# A helical minibinder against a small secreted protein from Diatrypaceae

The starting design was an 89-residue minibinder that laid its second and third helices against its target, a small secreted protein from Diatrypaceae.

Target sequence: MQFNTFTTAVLAALGLAAQAYGVTYELFTDANCQNKLTDLVIDPVSCATPSPGWSSMKLLGPGDDRTVTVYSVNNCGTPSAGSQQYAADYADCLGNFGFVANAAGLF

Starting design: DLRRHFERAEELFDQLAEALQSGGDPEEIARLARELFDELRILKKQNRGISPLAHFVAYLLSTGSITDEERREFREELQEHRREALAAQ

Folding the sequences together gives this model.
Amino acid sequence: MQFNTFTTAVLAALGLAAQAYGVTYELFTDANCQNKLTDLVIDPVSCATPSPGWSSMKLLGPGDDRTVTVYSVNNCGTPSAGSQQYAADYADCLGNFGFVANAAGLF
Amino acid sequence: DLRRHFERAEELFDQLAEALQSGGDPEEIARLARELFDELRILKKQNRGISPLAHFVAYLLSTGSITDEERREFREELQEHRREALAAQ
């Protein structure tokens, strides 16, 4: 299934279903956006799993009217795992996840 | 109205799940996925909690398959959101 007609069609559908650009967040190890870990570009529809996890984040650069989701596990395919959703145009510190985030998505 | 969008999302997901389980035509899978994401995008404007379902669909597309348990989990989550949304009206 690596790179065949089915895979190509699926990737095209993912690209057509998502906006072309991501949104960038600064990630922090503390819950108050004080101890910076790294910058993360969260691309639309895909699942970003940076390591190590983070406890707060802050929009870096322009945002928009999409939704960012952070997950307690390192994947975006476990509906029963803890998650939190935020507007992707909120400019202040997001630090009330209730868990250490290990994955993020934008939709 | 929200009811129509939930019903269409349920229908599209059922068709997508069947295509994934039976090894269906990739072009059909792409069309169903595109339409489902459009419906989920509309529903997400009313409830951001819909967003994880879109990422779940993206995951399923990346693996090209779906289990009966995953199919059930998606349907249950979508129907829970539907009940909450319609009860609020």

Binder helix 2 ran from target T5 and F6 to the target's terminal residue, F107, which it met with F37, L40, R41 and K44. Helix 3 crossed the target's strands and loops near T67, Q85 and C76, then reached target V10 with L61.

Every structure and every effect on binding described here was predicted by computation, not measured. Each trial was built on the best design so far, called the reference, and compared with it.

## Around target T67 and F6

Trial 1 made the replacement R48M in helix 3, where the arginine had hydrogen-bonded to target T67 and lain against Q85 and A87. Predicted affinity was essentially unchanged, so the reference stayed. The methionine touched target T67, Q85 and Y86, while binder K44 picked up a hydrogen bond to T67, which may have offset the one lost.

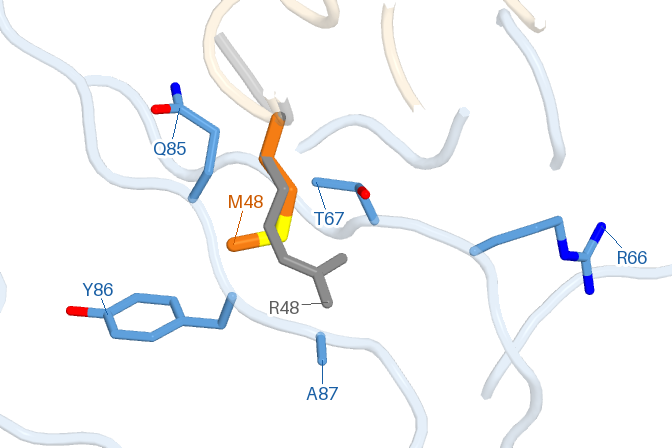
R48M is shown with target T67, Q85, Y86 and A87, with the old side chain in gray, the new one in orange and target residues in blue. The close-ups each come from a single predicted structure, whose polar contacts are dashed; some don't hold up in repeat predictions, and the text doesn't count them.

Trial 2 introduced S51A a turn further along, where the serine had only grazed target T67, T69 and F107. Predicted affinity increased, and this design became the reference. The alanine rested against T67 and F107, and binder K44 gained a hydrogen bond to T67, although binder R41 lost its bond to the target A17 backbone. Alanine favors helices, and its methyl group probably suited this partly nonpolar spot better than a hydroxyl did.

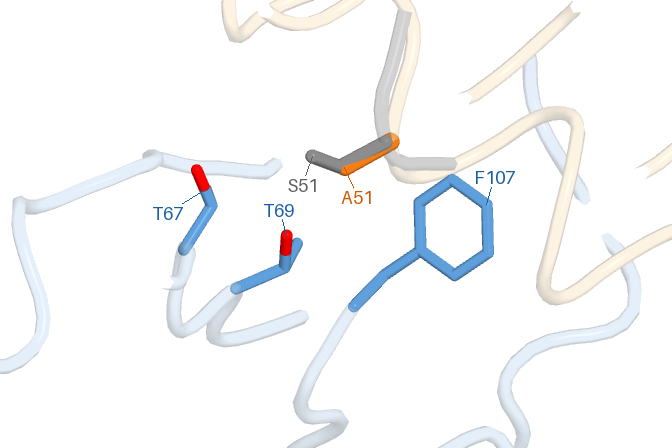
S51A is shown with target T67, T69 and F107.

Trial 3 tested P26E early in helix 2, where the proline had touched target T5 and F6. The predicted effect was neutral, and the replacement was dropped. The glutamate kept only the F6 contact, suggesting that contact with T5 added little.

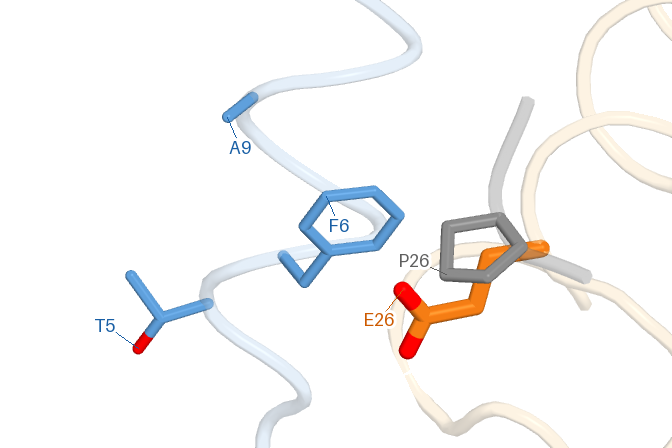
P26E appears beside target T5, F6 and A9.

Trial 4 combined P26E and R48M. The proline had met target T5 and F6, while the arginine had hydrogen-bonded to target T67 and the R66 backbone and touched Q85 and A87. The pair ranked level with the reference and was not kept. Binder E26 retained the proline's contacts and added a hydrogen bond to the F6 backbone, and M48 lay against target T67, Q85 and Y86. The new interactions may simply have balanced those given up.

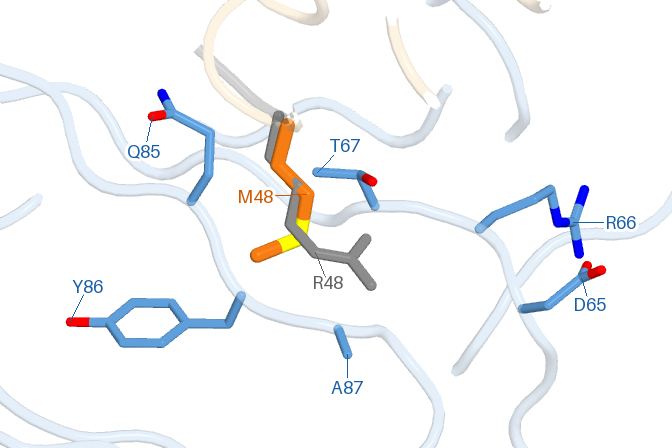
R48M is drawn among target R66, T67, Q85, Y86 and A87.

## The target's terminal strand and its surroundings

Trial 5 paired F37A with R41H in helix 2. Both original side chains had contacted target F107, and the phenylalanine had also reached V45. The result was a large predicted loss, and the reference stood. No reliable placement of the binder emerged, so new contacts could not be assigned. Removing an aromatic ring and a long side chain plausibly left F107 poorly covered, but the two effects could not be separated.

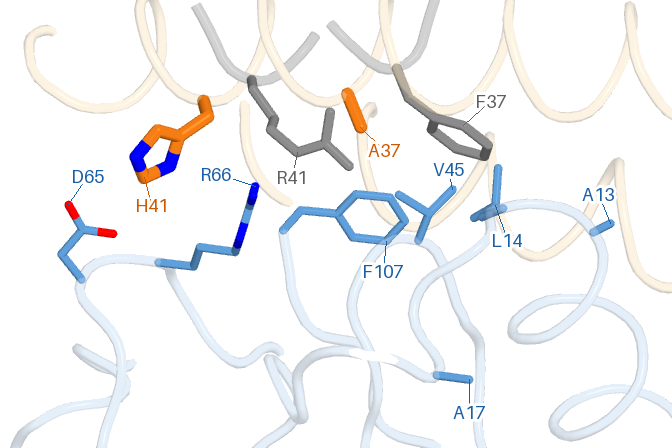
F37A and R41H are shown with target L14, A17, V45 and F107.

Trial 6 brought together R48M and H55D. The arginine had hydrogen-bonded to target T67 and the R66 backbone, alongside Q85 and A87. The histidine had bonded to the target V45 backbone and sat against V45, C76, G105 and L106. This design ranked better, and both replacements joined S51A in the reference.

The binder shifted on the target. Its D55 hydrogen-bonded to target Y71 and touched G105, its M48 met target T67 and Y86, and its L61 backbone gained a hydrogen bond to target T7. Some contacts lapsed, including that of binder A51 with target F107. A short carboxylate is a good partner for a tyrosine hydroxyl, which may have favored the new position. R48M had been neutral earlier, but H55D was never tested alone, so the predicted gain belonged to the pair.

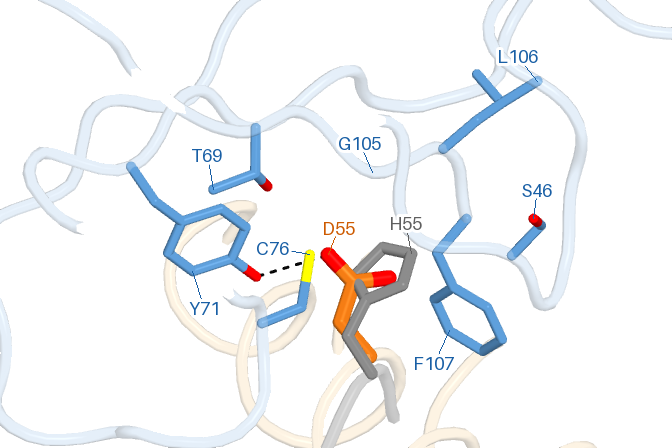
H55D is shown among target Y71, C76, G105 and L106.

Trial 7 made P26E and R41N, at positions that had touched target F6 and F107 respectively. Predicted affinity held steady, and neither was carried forward. The glutamate met target T5 instead, the asparagine still reached F107, and binder L61 lost its bond to target T7. Arginine therefore seemed dispensable at position 41, at least in this design.

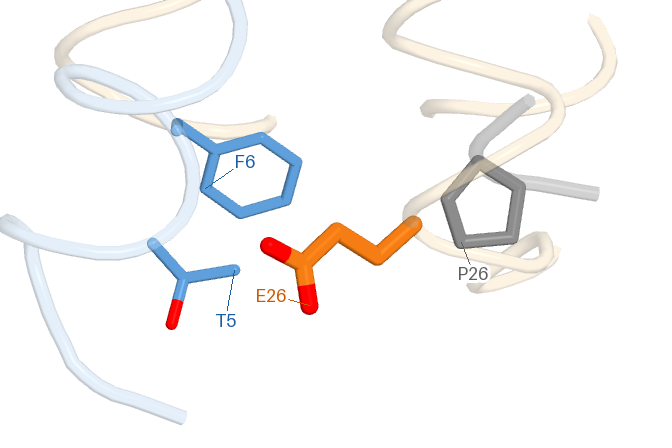
P26E is drawn next to target T5 and F6.

Trial 8 tested M48N with D55Y. The methionine had rested on target T67 and Y86, and the aspartate had bonded to target Y71 beside G105. Predicted affinity decreased sharply, and both were discarded. The modelled complex was too uncertain to reveal new contacts. A tyrosine may have been too bulky for the aspartate's space, and asparagine offered less nonpolar surface than methionine; either or both could have been responsible.

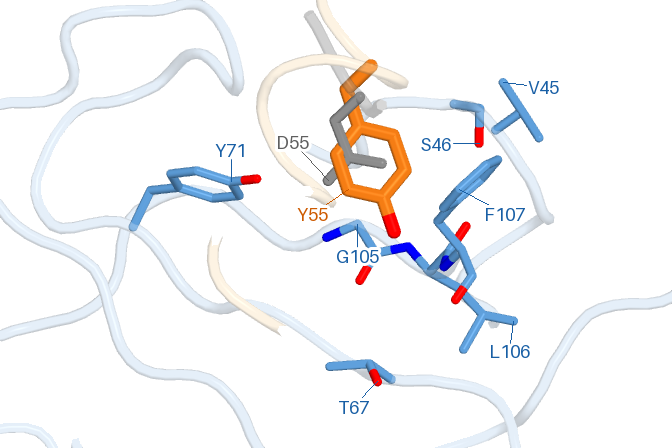
D55Y appears with target V45, Y71, G105 and F107.

## Along the target helix

Trial 9 introduced L61M in helix 3. The leucine had touched target L11 while its backbone hydrogen-bonded to T7. The replacement was expected neither to help nor to hurt, and the reference was retained. The methionine lay against target V10 and L14 instead, apparently trading one hydrophobic patch on the helix for a comparable one.

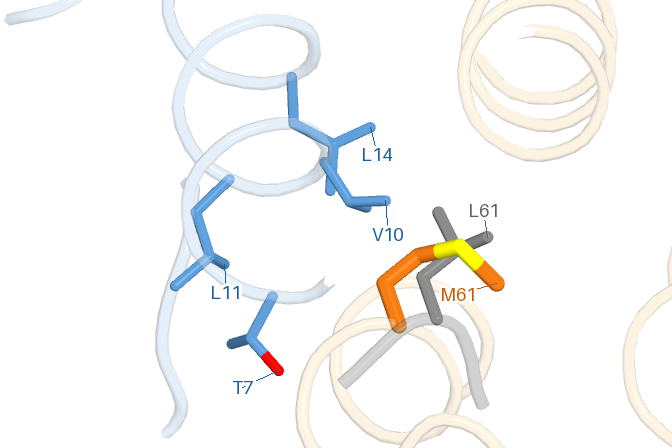
L61M is shown with target T7, V10, L11 and L14.

Trial 10 combined L40V and L61P. Binder L40 had contacted target F107, and L61 had engaged target T7 and L11. The predicted effect was strongly negative, so both leucines stayed. No dependable bound arrangement was found. Proline lacks a backbone amide hydrogen and may have distorted helix 3, while the shorter valine may have fallen short of F107. The trial could not apportion the blame.

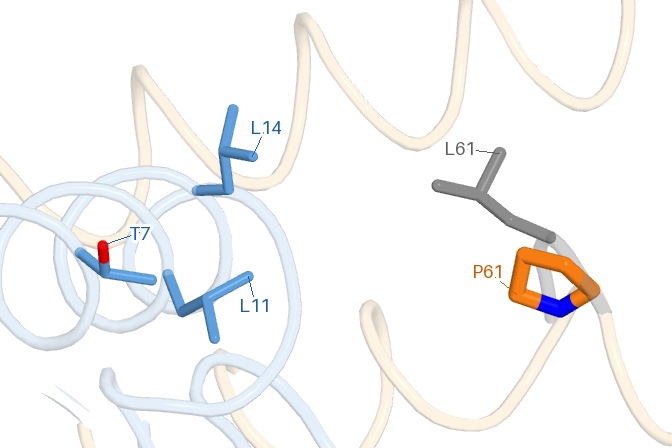
L61P is drawn beside target T7, L11 and L14.

Trial 11 tried P26M, replacing the proline that lay against target F6. There was no clear predicted gain or loss, and the proline remained. The methionine also touched F6, but binder I29 lost its contact there and binder L61 lost its bond to target T7. The longer nonpolar side chain seemed to rearrange this edge without improving it.

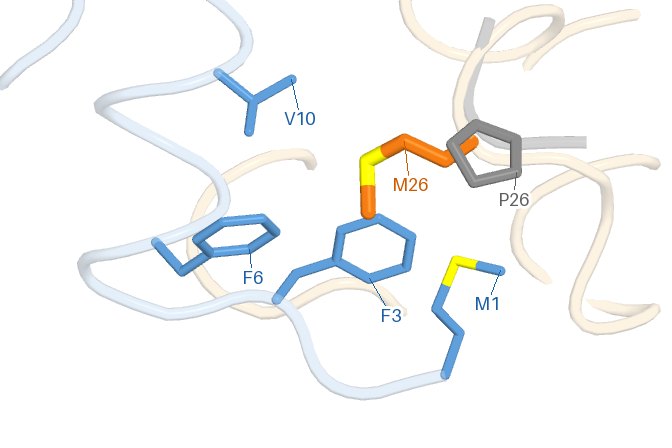
P26M appears with target M1, F3, F6 and V10.

Trial 12 placed G64R in the loop after helix 3, where the glycine had scarcely reached target T7. The variant ranked alongside the reference and was set aside. The arginine touched target F6 and hydrogen-bonded to T7, but the bond from binder L61 to T7 disappeared, possibly cancelling any benefit.

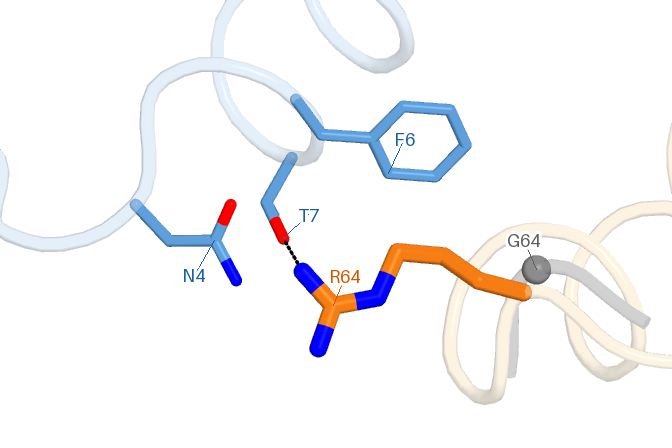
G64R is shown near target N4, F6 and T7.

## Beside target Y71 and at the helix edge

Trial 13 made P52S in helix 3, where the proline had sat against target Y71 and Q85. Predicted affinity hardly moved, leaving the reference in place. The serine kept Y71 and lost Q85, which suggested that neither the proline ring nor its Q85 contact was essential.

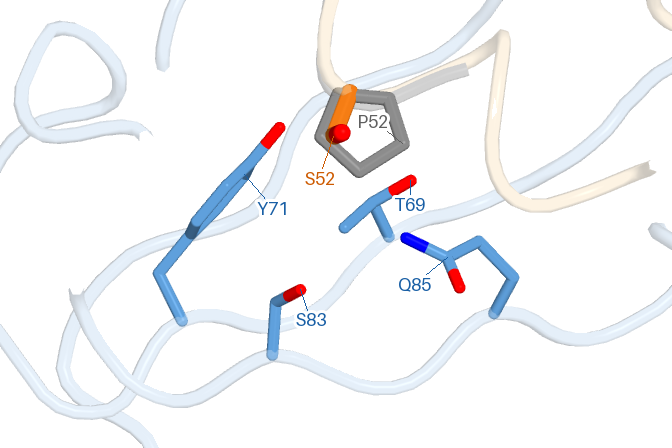
P52S is drawn with target T69, Y71, S83 and Q85.

Trial 14 tested P26V, again at the proline touching target F6. The predicted effect was negligible, and the valine was not adopted. It made no consistent contact with the target, implying that position 26 contributed little to the interface.

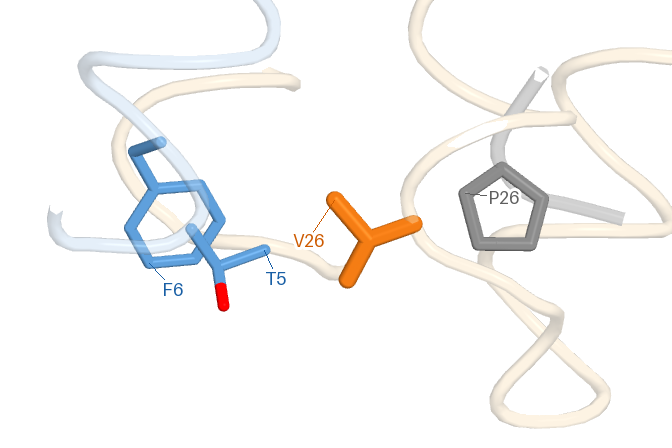
P26V appears beside target T5 and F6.

Trial 15 applied P26E alone to the current reference, whose proline met target F6. The two designs ranked about equally, so the reference stayed. The glutamate preserved the F6 contact while binder L61 lost its bond to target T7, consistent with a tolerant edge where that bond mattered little.

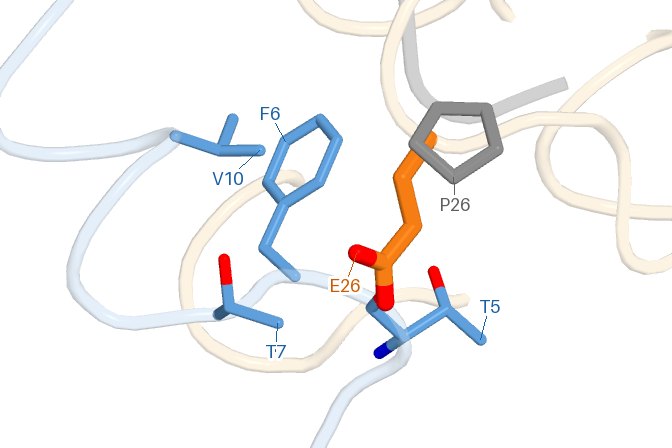
P26E is shown with target T5, F6, T7 and V10.

Trial 16 introduced S62G late in helix 3, where the serine had only brushed target T7 and L11. Predicted affinity stayed much the same, and the serine was kept. The glycine had marginal contact with target M1, and binder L61 again lost its bond to T7. The serine probably had little interaction to give up.

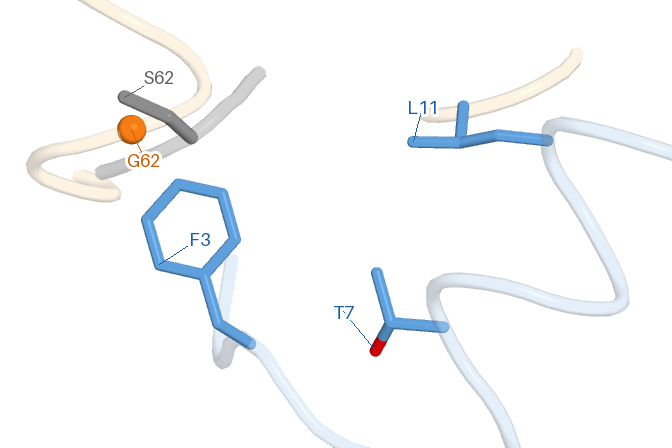
S62G is drawn near target F3, T7 and L11.

## The whole interface

The best design came from trial 6 and carried R48M, S51A and H55D. It ranked far better than the start, and its interface was predicted with confidence.

Final design: DLRRHFERAEELFDQLAEALQSGGDPEEIARLARELFDELRILKKQNMGIAPLADFVAYLLSTGSITDEERREFREELQEHRREALAAQ

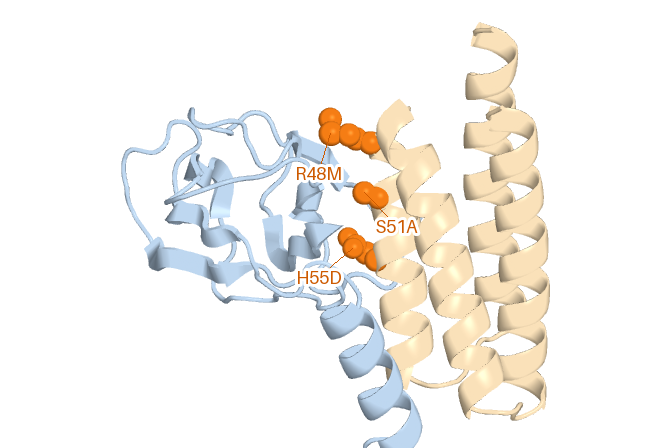
The final complex is shown with the target in pale blue, the binder in pale orange and the side chains changed by R48M, S51A and H55D as orange spheres.

The predictions favored a binder that surrounded target F107 with nonpolar surface, supplied by F37, L40, A54 and the long side chains of R41 and K44, although asparagine was tolerated at 41. Binder K44 also donated hydrogen bonds to target T67 and the F107 backbone. On helix 3, they favored a small alanine at 51, and methionine at 48 together with an aspartate at 55 that could bond to target Y71. Either leucine or methionine at binder position 61 suited the hydrophobic target helix, while the replacements tried at 26, 52, 62 and 64 made little difference.

The changes to avoid, each predicted to hurt as a pair, were smaller side chains at 37 and 41 (F37A, R41H), a short polar residue at 48 with a bulky aromatic at 55 (M48N, D55Y), and a shorter side chain at 40 with a proline at 61 (L40V, L61P).